A binder for this bacterial RNA methyltransferase faces a mixed chemical problem. The site combines greasy methionine and phenylalanine side chains with loops rich in lysine and arginine. Covering nonpolar surface is generally favorable, but covering a charge strips away its water, a cost that a polar partner has to repay.

The target sequence is: MAYNEFLTDRVSQFFLEKNVSFKIEKMMGGLCFMVDGKMCVGIVRDEIMARIDPDIYTASLLKPGCKEMNFTGRPIKGFVFLTDEATDLDVHLHYWLQLALDFNPKAKASKKRKKR

The starting binder is an antibody Fv: VH: QVQLVESGGGVVRPGRSLRLSCAASGFTFSKHDMNWVRQAPGKGLEWVAYIINDGSYKYYRDSVKGRFTISRDDSKNTLYLQMNSLRTEDTAVYYCARQWEESEWISRPLDWLEVWGLGTTVTVSS VL: DIVMTQSPLSLSVTPGEPASISCRSSQSLLLFDLGTFLDWYLQKPGHSPQLLIYLASNRASGVPDRFSGSGSGTEYTLKISRVEAEDVGVYYCMQTLKIPRTFGQGTKLEIK

Backbone model:
Amino acid sequence: MAYNEFLTDRVSQFFLEKNVSFKIEKMMGGLCFMVDGKMCVGIVRDEIMARIDPDIYTASLLKPGCKEMNFTGRPIKGFVFLTDEATDLDVHLHYWLQLALDFNPKAKASKKRKKR
Amino acid sequence: QVQLVESGGGVVRPGRSLRLSCAASGFTFSKHDMNWVRQAPGKGLEWVAYIINDGSYKYYRDSVKGRFTISRDDSKNTLYLQMNSLRTEDTAVYYCARQWEESEWISRPLDWLEVWGLGTTVTVSS
Amino acid sequence: DIVMTQSPLSLSVTPGEPASISCRSSQSLLLFDLGTFLDWYLQKPGHSPQLLIYLASNRASGVPDRFSGSGSGTEYTLKISRVEAEDVGVYYCMQTLKIPRTFGQGTKLEIK
């Protein structure tokens, strides 16, 4: 299996307790929790992928167990991998899940390049 | 006005080295990730190497790892490919290619090769 | 490595007729809701490659609207609604979802 089923249950339970409507899709060799048609969090092996506010991204990378998502060759701002150091305790896992949920309404599908 | 011009190709024997240069003009070079792509005579396109804009990540196709080094000098607006231990199968036209302009953080990767150079020919033969 | 497979490898089209080129990937090129990381290039005889389509369906600047891209998951299509003489060349799909970046084998388009 390409994803940790215990993590999947923990994430699912968190969303259910928050009354969040979500869809689980198989993606990137794991599972992806889609909220309002946008990636919110995902699970690959024993790690969580999370989409968080770009404004807190750099600071978040300094926290234990949080690392860049750069499998395409370039880090994707606002997207992080969370190791077991970030997710073993419910208090830590829920912190990250809440950050992803808080950002999700602001998240946008991809856009063409813009000059600003 | 945006332009990429490769140079440094030539005819060499197997085991020798060449350094390719790609001179960039008409845009802010330091904002762009850069790629090398090659094409053997009569064959298709083959990605070779990639470097991100600040040089912190470099990637290579497996067949050139350990032999080729991609680098950039933003003060000279120039991309390089150092090719060591050349083999006959490295014979190709080599193109540099610019990825989409990064003007701000956008929440998605910008990975397509918008601008291509003219190419420089490397021939490795005994 | 993501393998990109094009079909047909060669295509002969009467001017004014449509053409369709397929590209299949060994795995999905969709990255969440960020897009499908599949691009199309044309290499005209004696020239460098040029971008036609990015992110599966977006035309690059200056590309005529007779070119269109579609598809998702693992299957993609480039269509030319009415082929013109200047469309001759080799068409390549390329994925940029994962390193190493990989091209399809190419599809040679000829007029006949």
């Amino acid at each position: 299996m390409a994803y940790n089923e215990f993590l999947t249950d923990r994430v699912s339970q968190f969303f259910l307790e928050k009354n969040v409507s979500f869809k689980i899709e198989k993606m990137m060799g794991g599972l992806c929790f889609m909220v309002d048609g946008k990636m919110c969090v995902g699970i690959v092996r024993d790690e969580i992928m999370a989409r968080i506010d770009p404004d807190i991204y750099t600071a978040s990378l300094l926290k234990p167990g949080c690392k860049e998502m750069n499998f395409t060759g370039r880090p994707i701002k606002g997207f992080v991998f969370l190791t077991d150091e970030a997710t073993d305790l419910d208090v830590h896992l829920h912190y990250w899940l809440q950050l992803a949920l808080d950002f999700n309404p602001k998240a946008k599908a991809s856009k063409k390049r813009k000059k600003r | 006005q945006v332009q990429l011009v490769e140079s440094g190709g030539g005819v060499v024997r197997p085991g020798r080295s060449l350094r390719l240069s790609c001179a960039a003009s008409g845009f802010t070079f330091s904002k762009h990730d850069m790629n090398w792509v090659r094409q053997a005579p009569g064959k298709g396109l083959e990605w070779v190497a990639y470097i991100i804009n600040d040089g912190s990540y470099k990637y290579y196709r497996d067949s050139v790892k350990g032999r080729f080094t991609i680098s950039r000098d933003d003060s000279k607006n120039t991309l390089y490919l150092q090719m060591n231990s050349l083999r006959t199968e490295d014979t190709a036209v080599y193109y540099c290619a610019r990825q989409w302009e990064e003007s701000e953080w956008i929440s998605r990767p910008l990975d397509w090769l918008e601008v291509w150079g003219l190419g420089t020919t490397v021939t490795v033969s005994s | 490595d993501i393998v990109m497979t094009q079909s047909p490898l060669s295509l002969s089209v009467t001017p004014g007729e449509p053409a369709s080129i397929s590209c299949r990937s060994s795995q999905s090129l969709l990255l969440f809701d960020l897009g499908t990381f599949l691009d199309w290039y044309l290499q005209k005889p004696g020239h460098s490659p040029q971008l036609l389509i990015y992110l599966a369906s977006n035309r690059a600047s200056g590309v005529p609207d007779r070119f269109s891209g579609s598809g998702s998951g693992t299957e993609y299509t480039l269509k030319i609604s009415r082929v013109e003489a200047e469309d001759v060349g080799v068409y390549y799909c390329m994925q940029t979802l994962k390193i190493p970046r990989t091209f399809g084998q190419g599809t040679k388009l000829e007029i006949k």

Residues are numbered sequentially along each chain, and binder residues are marked heavy or light. Every structure and every effect on binding described here comes from computation, and none has been measured. Each candidate is made from the best design so far, called the template, and compared with it.

What does light L97R do in CDR-L3? It is predicted to impair binding. The leucine rests against target M28, while the arginine candidate cannot be placed on the target with confidence. A charged group is probably a poor substitute beside a nonpolar methionine, so the template keeps its leucine.

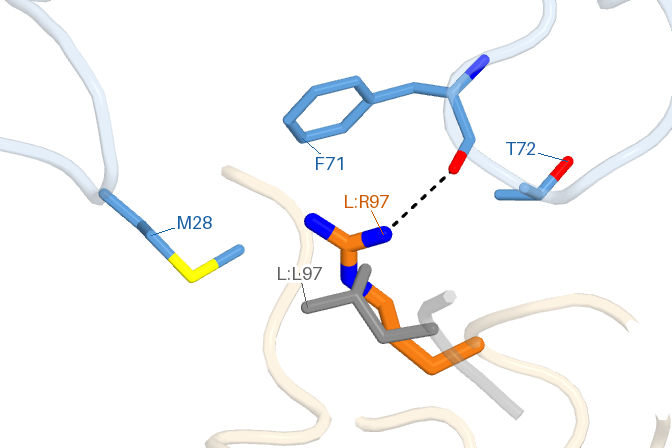
Light L97R is shown near target M28, F71 and T72, with the old side chain gray, the new one orange and target residues blue. The close-ups each come from a single predicted structure, whose polar contacts are dashed; a bond that most other predictions lack is treated as absent in the text.

How does heavy S103R fare in CDR-H3? Predicted affinity is lower, and the swap is dropped. The serine has no steady contact to lose, and the candidate has no reliable pose, so contacts do not explain the result. Repulsion from the target's basic tail is one possibility.

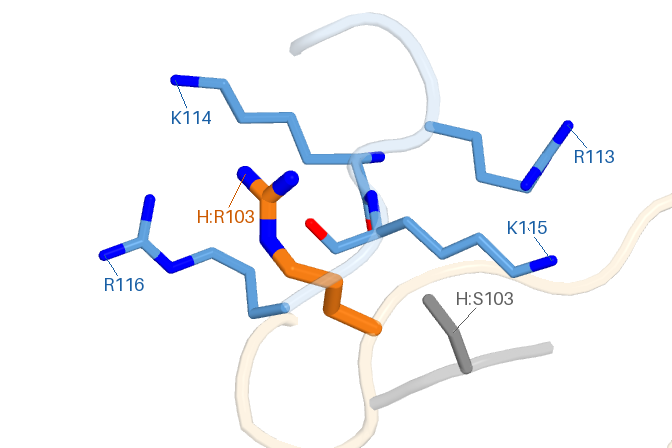
Heavy S103R is laid onto the template's pose beside target R113, K114, K115 and R116.

What happens when heavy W105L is paired with light G35H? This candidate is far less likely to bind, by the model. In the template, the tryptophan has no lasting hold on the target, and the CDR-L1 glycine only grazes target S110. With both replaced, no convincing complex emerges. Histidine may crowd the space that glycine occupies, but the two swaps cannot be judged separately, and neither is kept.

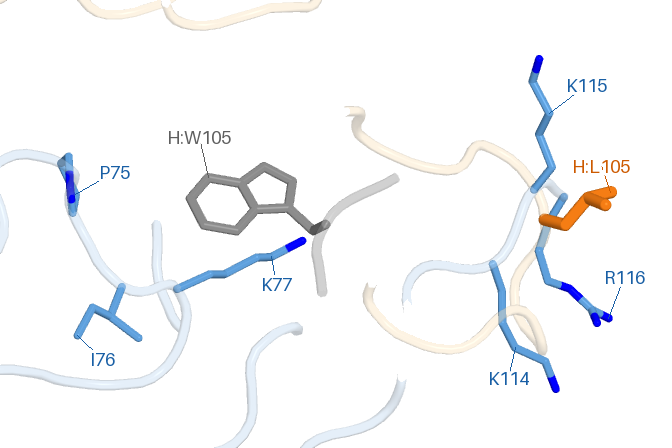
Heavy W105L is overlaid on the template's pose with target P75 to K77 and K114 to R116.

And heavy W105E with light D33I? Predicted affinity is far lower, so the template stands. Light D33 lies against target K38, hydrogen bonds to the backbone of target M39 and forms a salt bridge with target R51. An isoleucine side chain can make neither polar bond. That loss is a plausible cause, although the candidate's pose is uncertain and the heavy swap may contribute.

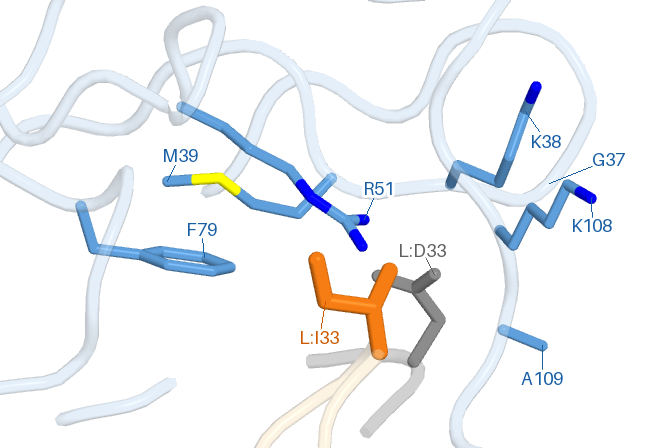
Light D33I is set on the template's pose among target residues including K38, M39 and R51.

What comes of heavy W105D together with heavy S107T? The pair is predicted to improve binding, and both swaps enter the template. Heavy D105 brushes target K111, whereas the tryptophan has no steady partner. Heavy S107 only skims target I76 and F79, while the threonine settles against target P54.

An extra methyl group suits a proline ring, and a negative charge suits a basic neighborhood, so either swap could be responsible. Since the tryptophan is replaceable here, suspicion for the two preceding results leans toward their light chain swaps.

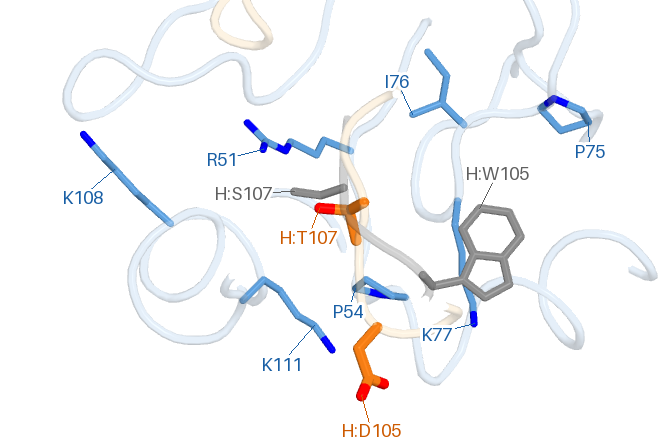
Heavy S107T and W105D appear with target residues including P54, I76 and K111.

What is the effect of two tyrosines in CDR-L1, light L30Y and light D33Y? By the model, the candidate is less likely to bind, and it is set aside. Light Y30 turns a glancing contact with target M28 into packing and a hydrogen bond to its backbone. Light Y33 lies against target M27, C32, M39, M49 and F79, but gives up the aspartate's polar bonds, including the bridge to target R51.

The whole pose also shifts. Heavy D111 gains a salt bridge with target R74, while heavy I52 and N53 lose their hold on that arginine and heavy Y57 loses its hydrogen bond to target E68. The new contacts apparently fail to repay those lost.

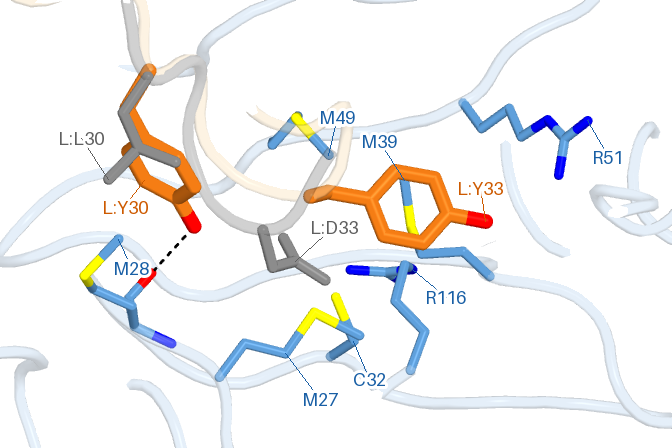
Light D33Y and L30Y are shown with the old binder laid onto the new pose, near target residues including M28, M39 and R51.

What does heavy I106G do to CDR-H3? Predicted affinity is higher, and the swap is carried forward. The isoleucine leans on target R113, whereas the glycine makes a backbone-to-backbone hydrogen bond with target K77. Neighboring heavy T107 now meets that lysine too. Glycine can adopt backbone angles that a branched residue cannot, which may let the loop fit the target more closely.

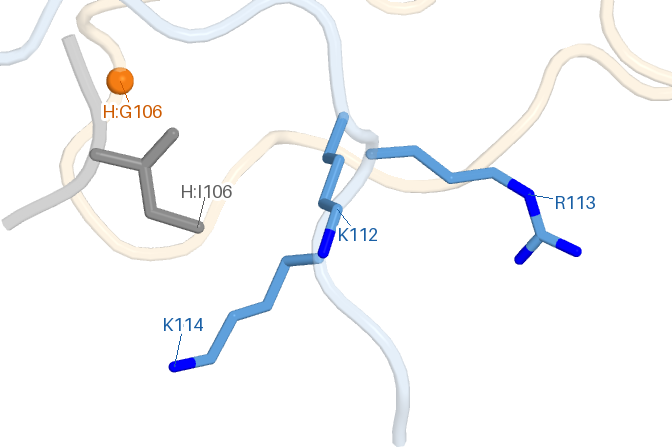
Heavy I106G is shown beside target K112, R113 and K114.

How does a glycine fare in CDR-H1, as heavy D33G? It is predicted to impair binding, so the aspartate stays. Its salt bridge with target R74 disappears, and glycine offers no contact in return. Hydrogen bonds also vanish between heavy N53 and target R74, heavy Y59 and target G73, and heavy G106 and target K77. The bridge seems to help position this whole target loop.

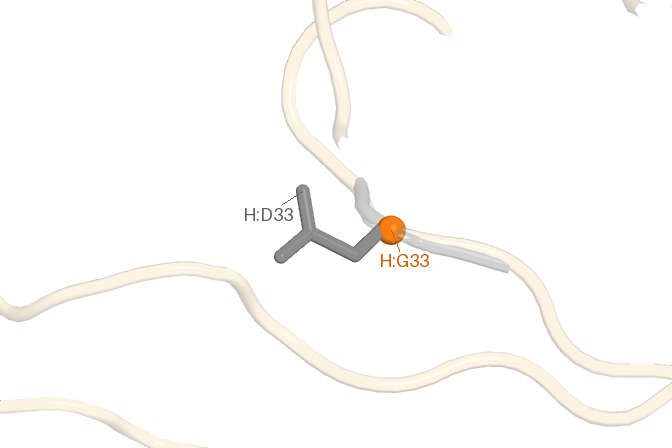
Heavy D33G is shown with the old binder laid onto the new pose and no target residue near enough to draw.

What follows from light K98Q in CDR-L3? Predicted affinity is about the same, and the template is unchanged. The lysine makes only faint contact with target M28 and F71, and the glutamine just reaches F71. At this fringe position, removing a positive charge appears to matter little.

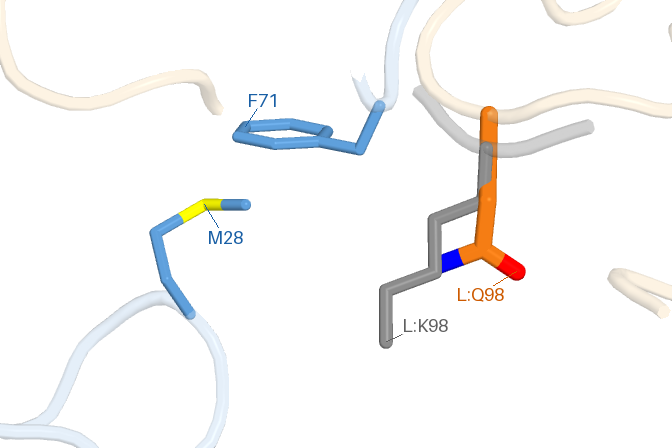
Light K98Q appears next to target M28 and F71.

What about reversing a charge with heavy E101R? The candidate is about as likely to bind, by the model, and is not adopted. Although this glutamate pairs with target R113 in the starting design, it has no steady contact in the current template, and neither does the arginine. Elsewhere, the backbone of light D33 gains a hydrogen bond to target S110. The reversal is probably tolerated because it breaks no existing pair.

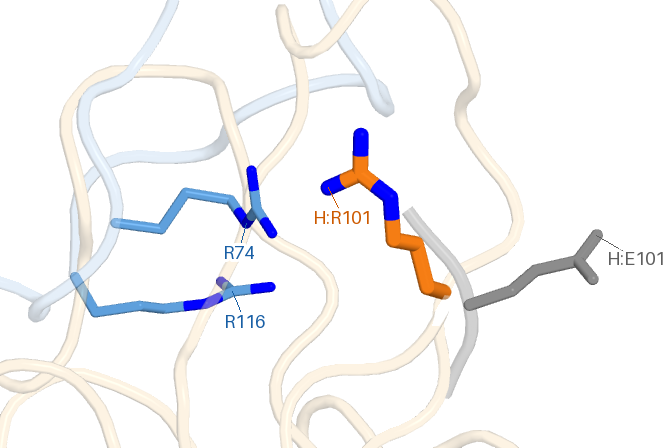
Heavy E101R is drawn with target R74 and R116.

How does heavy D111L affect the design? It makes binding more likely, by the model, and joins the template. The CDR-H3 aspartate hardly reaches target T72, but leucine packs against it, and light I99 gains contact with target T72 and G73. Leucine can cover a threonine's methyl group without the cost of burying a charge, which may explain why it suits this spot even on a basic target.

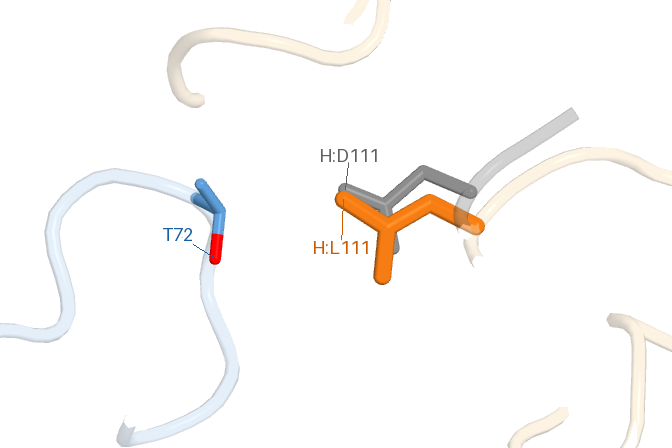
Heavy D111L is shown beside target T72.

What happens with light D33N and light N58L together? Predicted affinity is lower, and both swaps are discarded. Light N33 hydrogen bonds to the backbone of target G37 and M39 and, through its own backbone, to target S110, but it lacks the salt bridge with target R51. In CDR-L2, light L58 loses the asparagine's hydrogen bond to the backbone of target R113.

Heavy I52 also parts from target R74, and light L34 loses its bond to target S110. Asparagine is nearly the same shape as aspartate, so the result hints that the charge matters, though the second swap prevents a firm assignment.

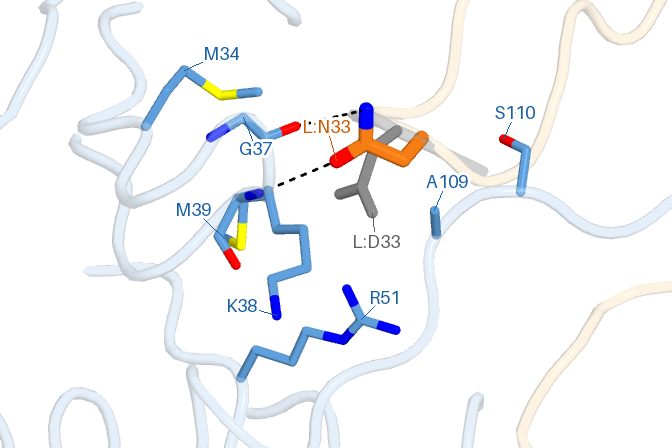
Light D33N is shown among target residues including G37, M39, R51 and S110.

What do heavy I52T and heavy W100P do as a pair? They leave predicted binding essentially unchanged, and the template stays. Threonine lies against target R74 just as isoleucine does, perhaps because both branch close to the backbone. Heavy W100 touches target R113 in the starting design but has no steady partner in this template, and proline finds none either. Light L34 loses its backbone hydrogen bond to target S110 at no evident cost.

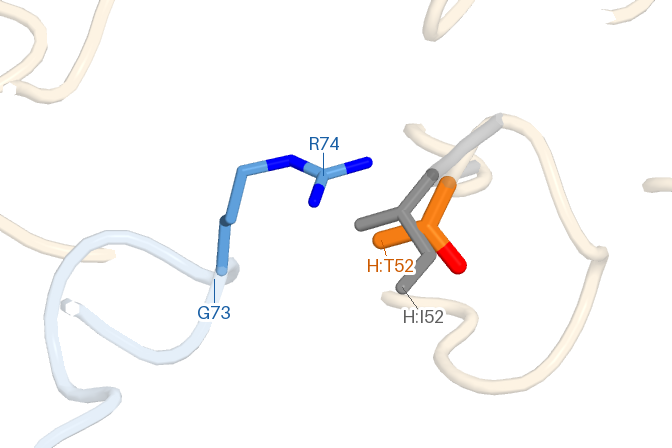
Heavy I52T appears with target G73 and R74.

How does light F32S fare in CDR-L1? It is predicted to impair binding and is not kept. The phenylalanine nestles among target M28, C32, M39, M49, M69 and F79, while serine reaches only M39. Light L30, L31 and L97 pick up contacts with target M28, M49 and F71, respectively. These apparently cannot replace an aromatic ring filling a greasy, sulfur-rich pocket.

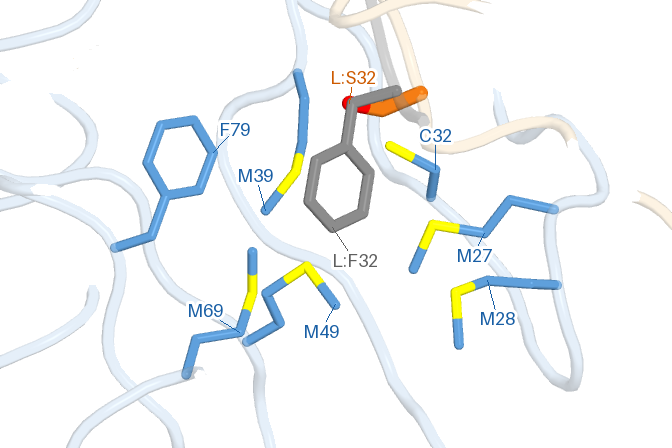
Light F32S is shown with target M27, M28, C32, M39, M49, M69 and F79.

What results from heavy N53H with heavy W100Y? Predicted affinity holds about level, so the template is retained. The asparagine's hydrogen bond to target R74 gives way to a slight touch from histidine, and neither aromatic residue at heavy position 100 has a lasting contact. This bond seems dispensable, possibly because the arginine has acidic partners as well.

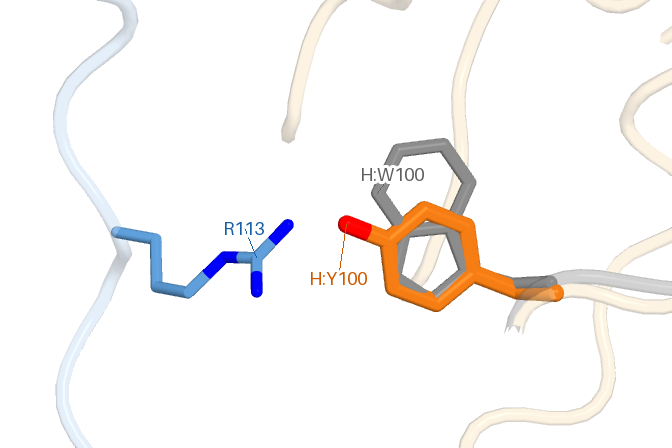
Heavy W100Y is drawn near target R113.

What if heavy D33W is combined with light F32S? The pair is predicted to impair binding severely and is rejected. It removes both a salt bridge to target R74 and the ring in the methionine pocket, and no trustworthy pose is found. The drop is larger than with light F32S alone, suggesting that the tryptophan adds harm through lost charge, added bulk or both.

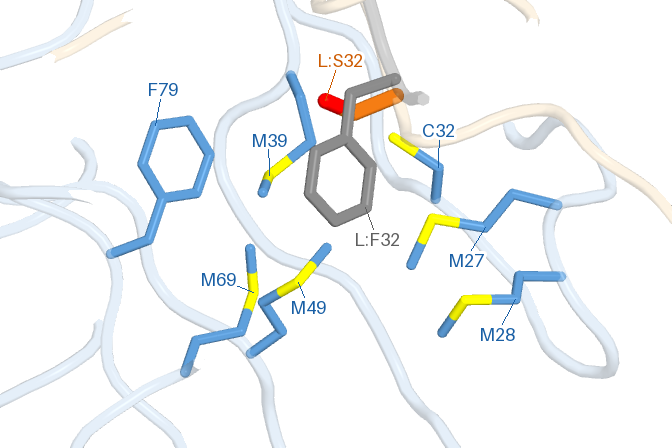
Light F32S is shown among target residues including M28, M39, M49 and F79.

What do heavy S56G and light N58D bring? By the model, binding is about equally likely, and the template does not change. Neither residue at heavy position 56 holds on to the target. Light D58 trades the asparagine's bond to the backbone of target R113 for packing and a salt bridge with target K112, while light L34 loses its bond to target S110. The gains and losses may simply cancel.

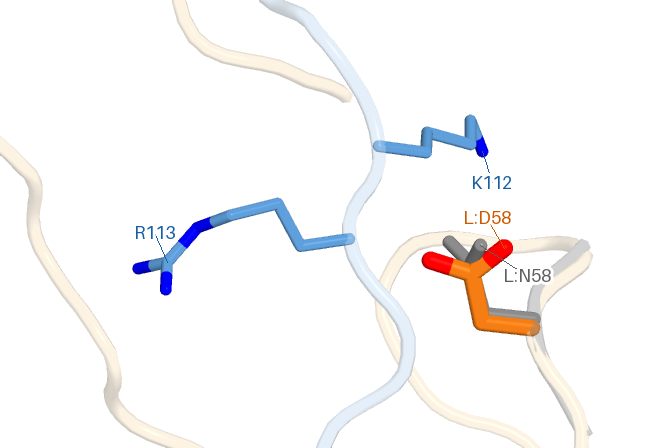
Light N58D appears beside target K112 and R113.

The best design overall carries heavy W105D, I106G, S107T and D111L, all in CDR-H3. Its predicted affinity is far higher than that of the starting design, and its interface is modelled with confidence.

Its sequence is: VH: QVQLVESGGGVVRPGRSLRLSCAASGFTFSKHDMNWVRQAPGKGLEWVAYIINDGSYKYYRDSVKGRFTISRDDSKNTLYLQMNSLRTEDTAVYYCARQWEESEDGTRPLLWLEVWGLGTTVTVSS VL: DIVMTQSPLSLSVTPGEPASISCRSSQSLLLFDLGTFLDWYLQKPGHSPQLLIYLASNRASGVPDRFSGSGSGTEYTLKISRVEAEDVGVYYCMQTLKIPRTFGQGTKLEIK

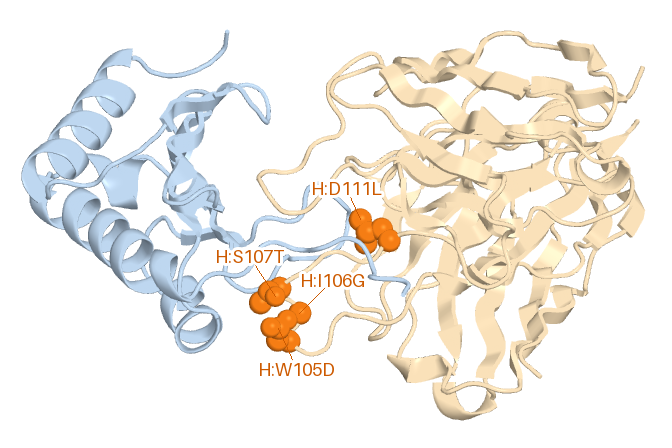
The whole final complex has the target in pale blue and the binder in pale orange, with side chains that differ from the start as orange spheres.

Against this target, the predictions favor an aromatic anchor supported by precisely placed acids. Light F32 fills the methionine-rich pocket, and nonpolar light L97 covers target M28. Light D33 pairs with target R51, while heavy D33, joined by heavy E102, pairs with target R74. In CDR-H3, the model prefers glycine at heavy 106 for a backbone bond to target K77 and leucine at heavy 111 against target T72. Aspartate at heavy 105 and threonine at heavy 107 are favored as a pair.

The predictions leave room for variation at heavy 52, 53, 56, 100 and 101 and at light 98, at least for the swaps tried. They argue against shrinking the aromatic anchor to a small polar residue, giving up the aspartate at position 33 of either chain, or placing arginine at light 97 or heavy 103. Enlarging light G35 also looks risky in the model, though that evidence comes only from a paired swap.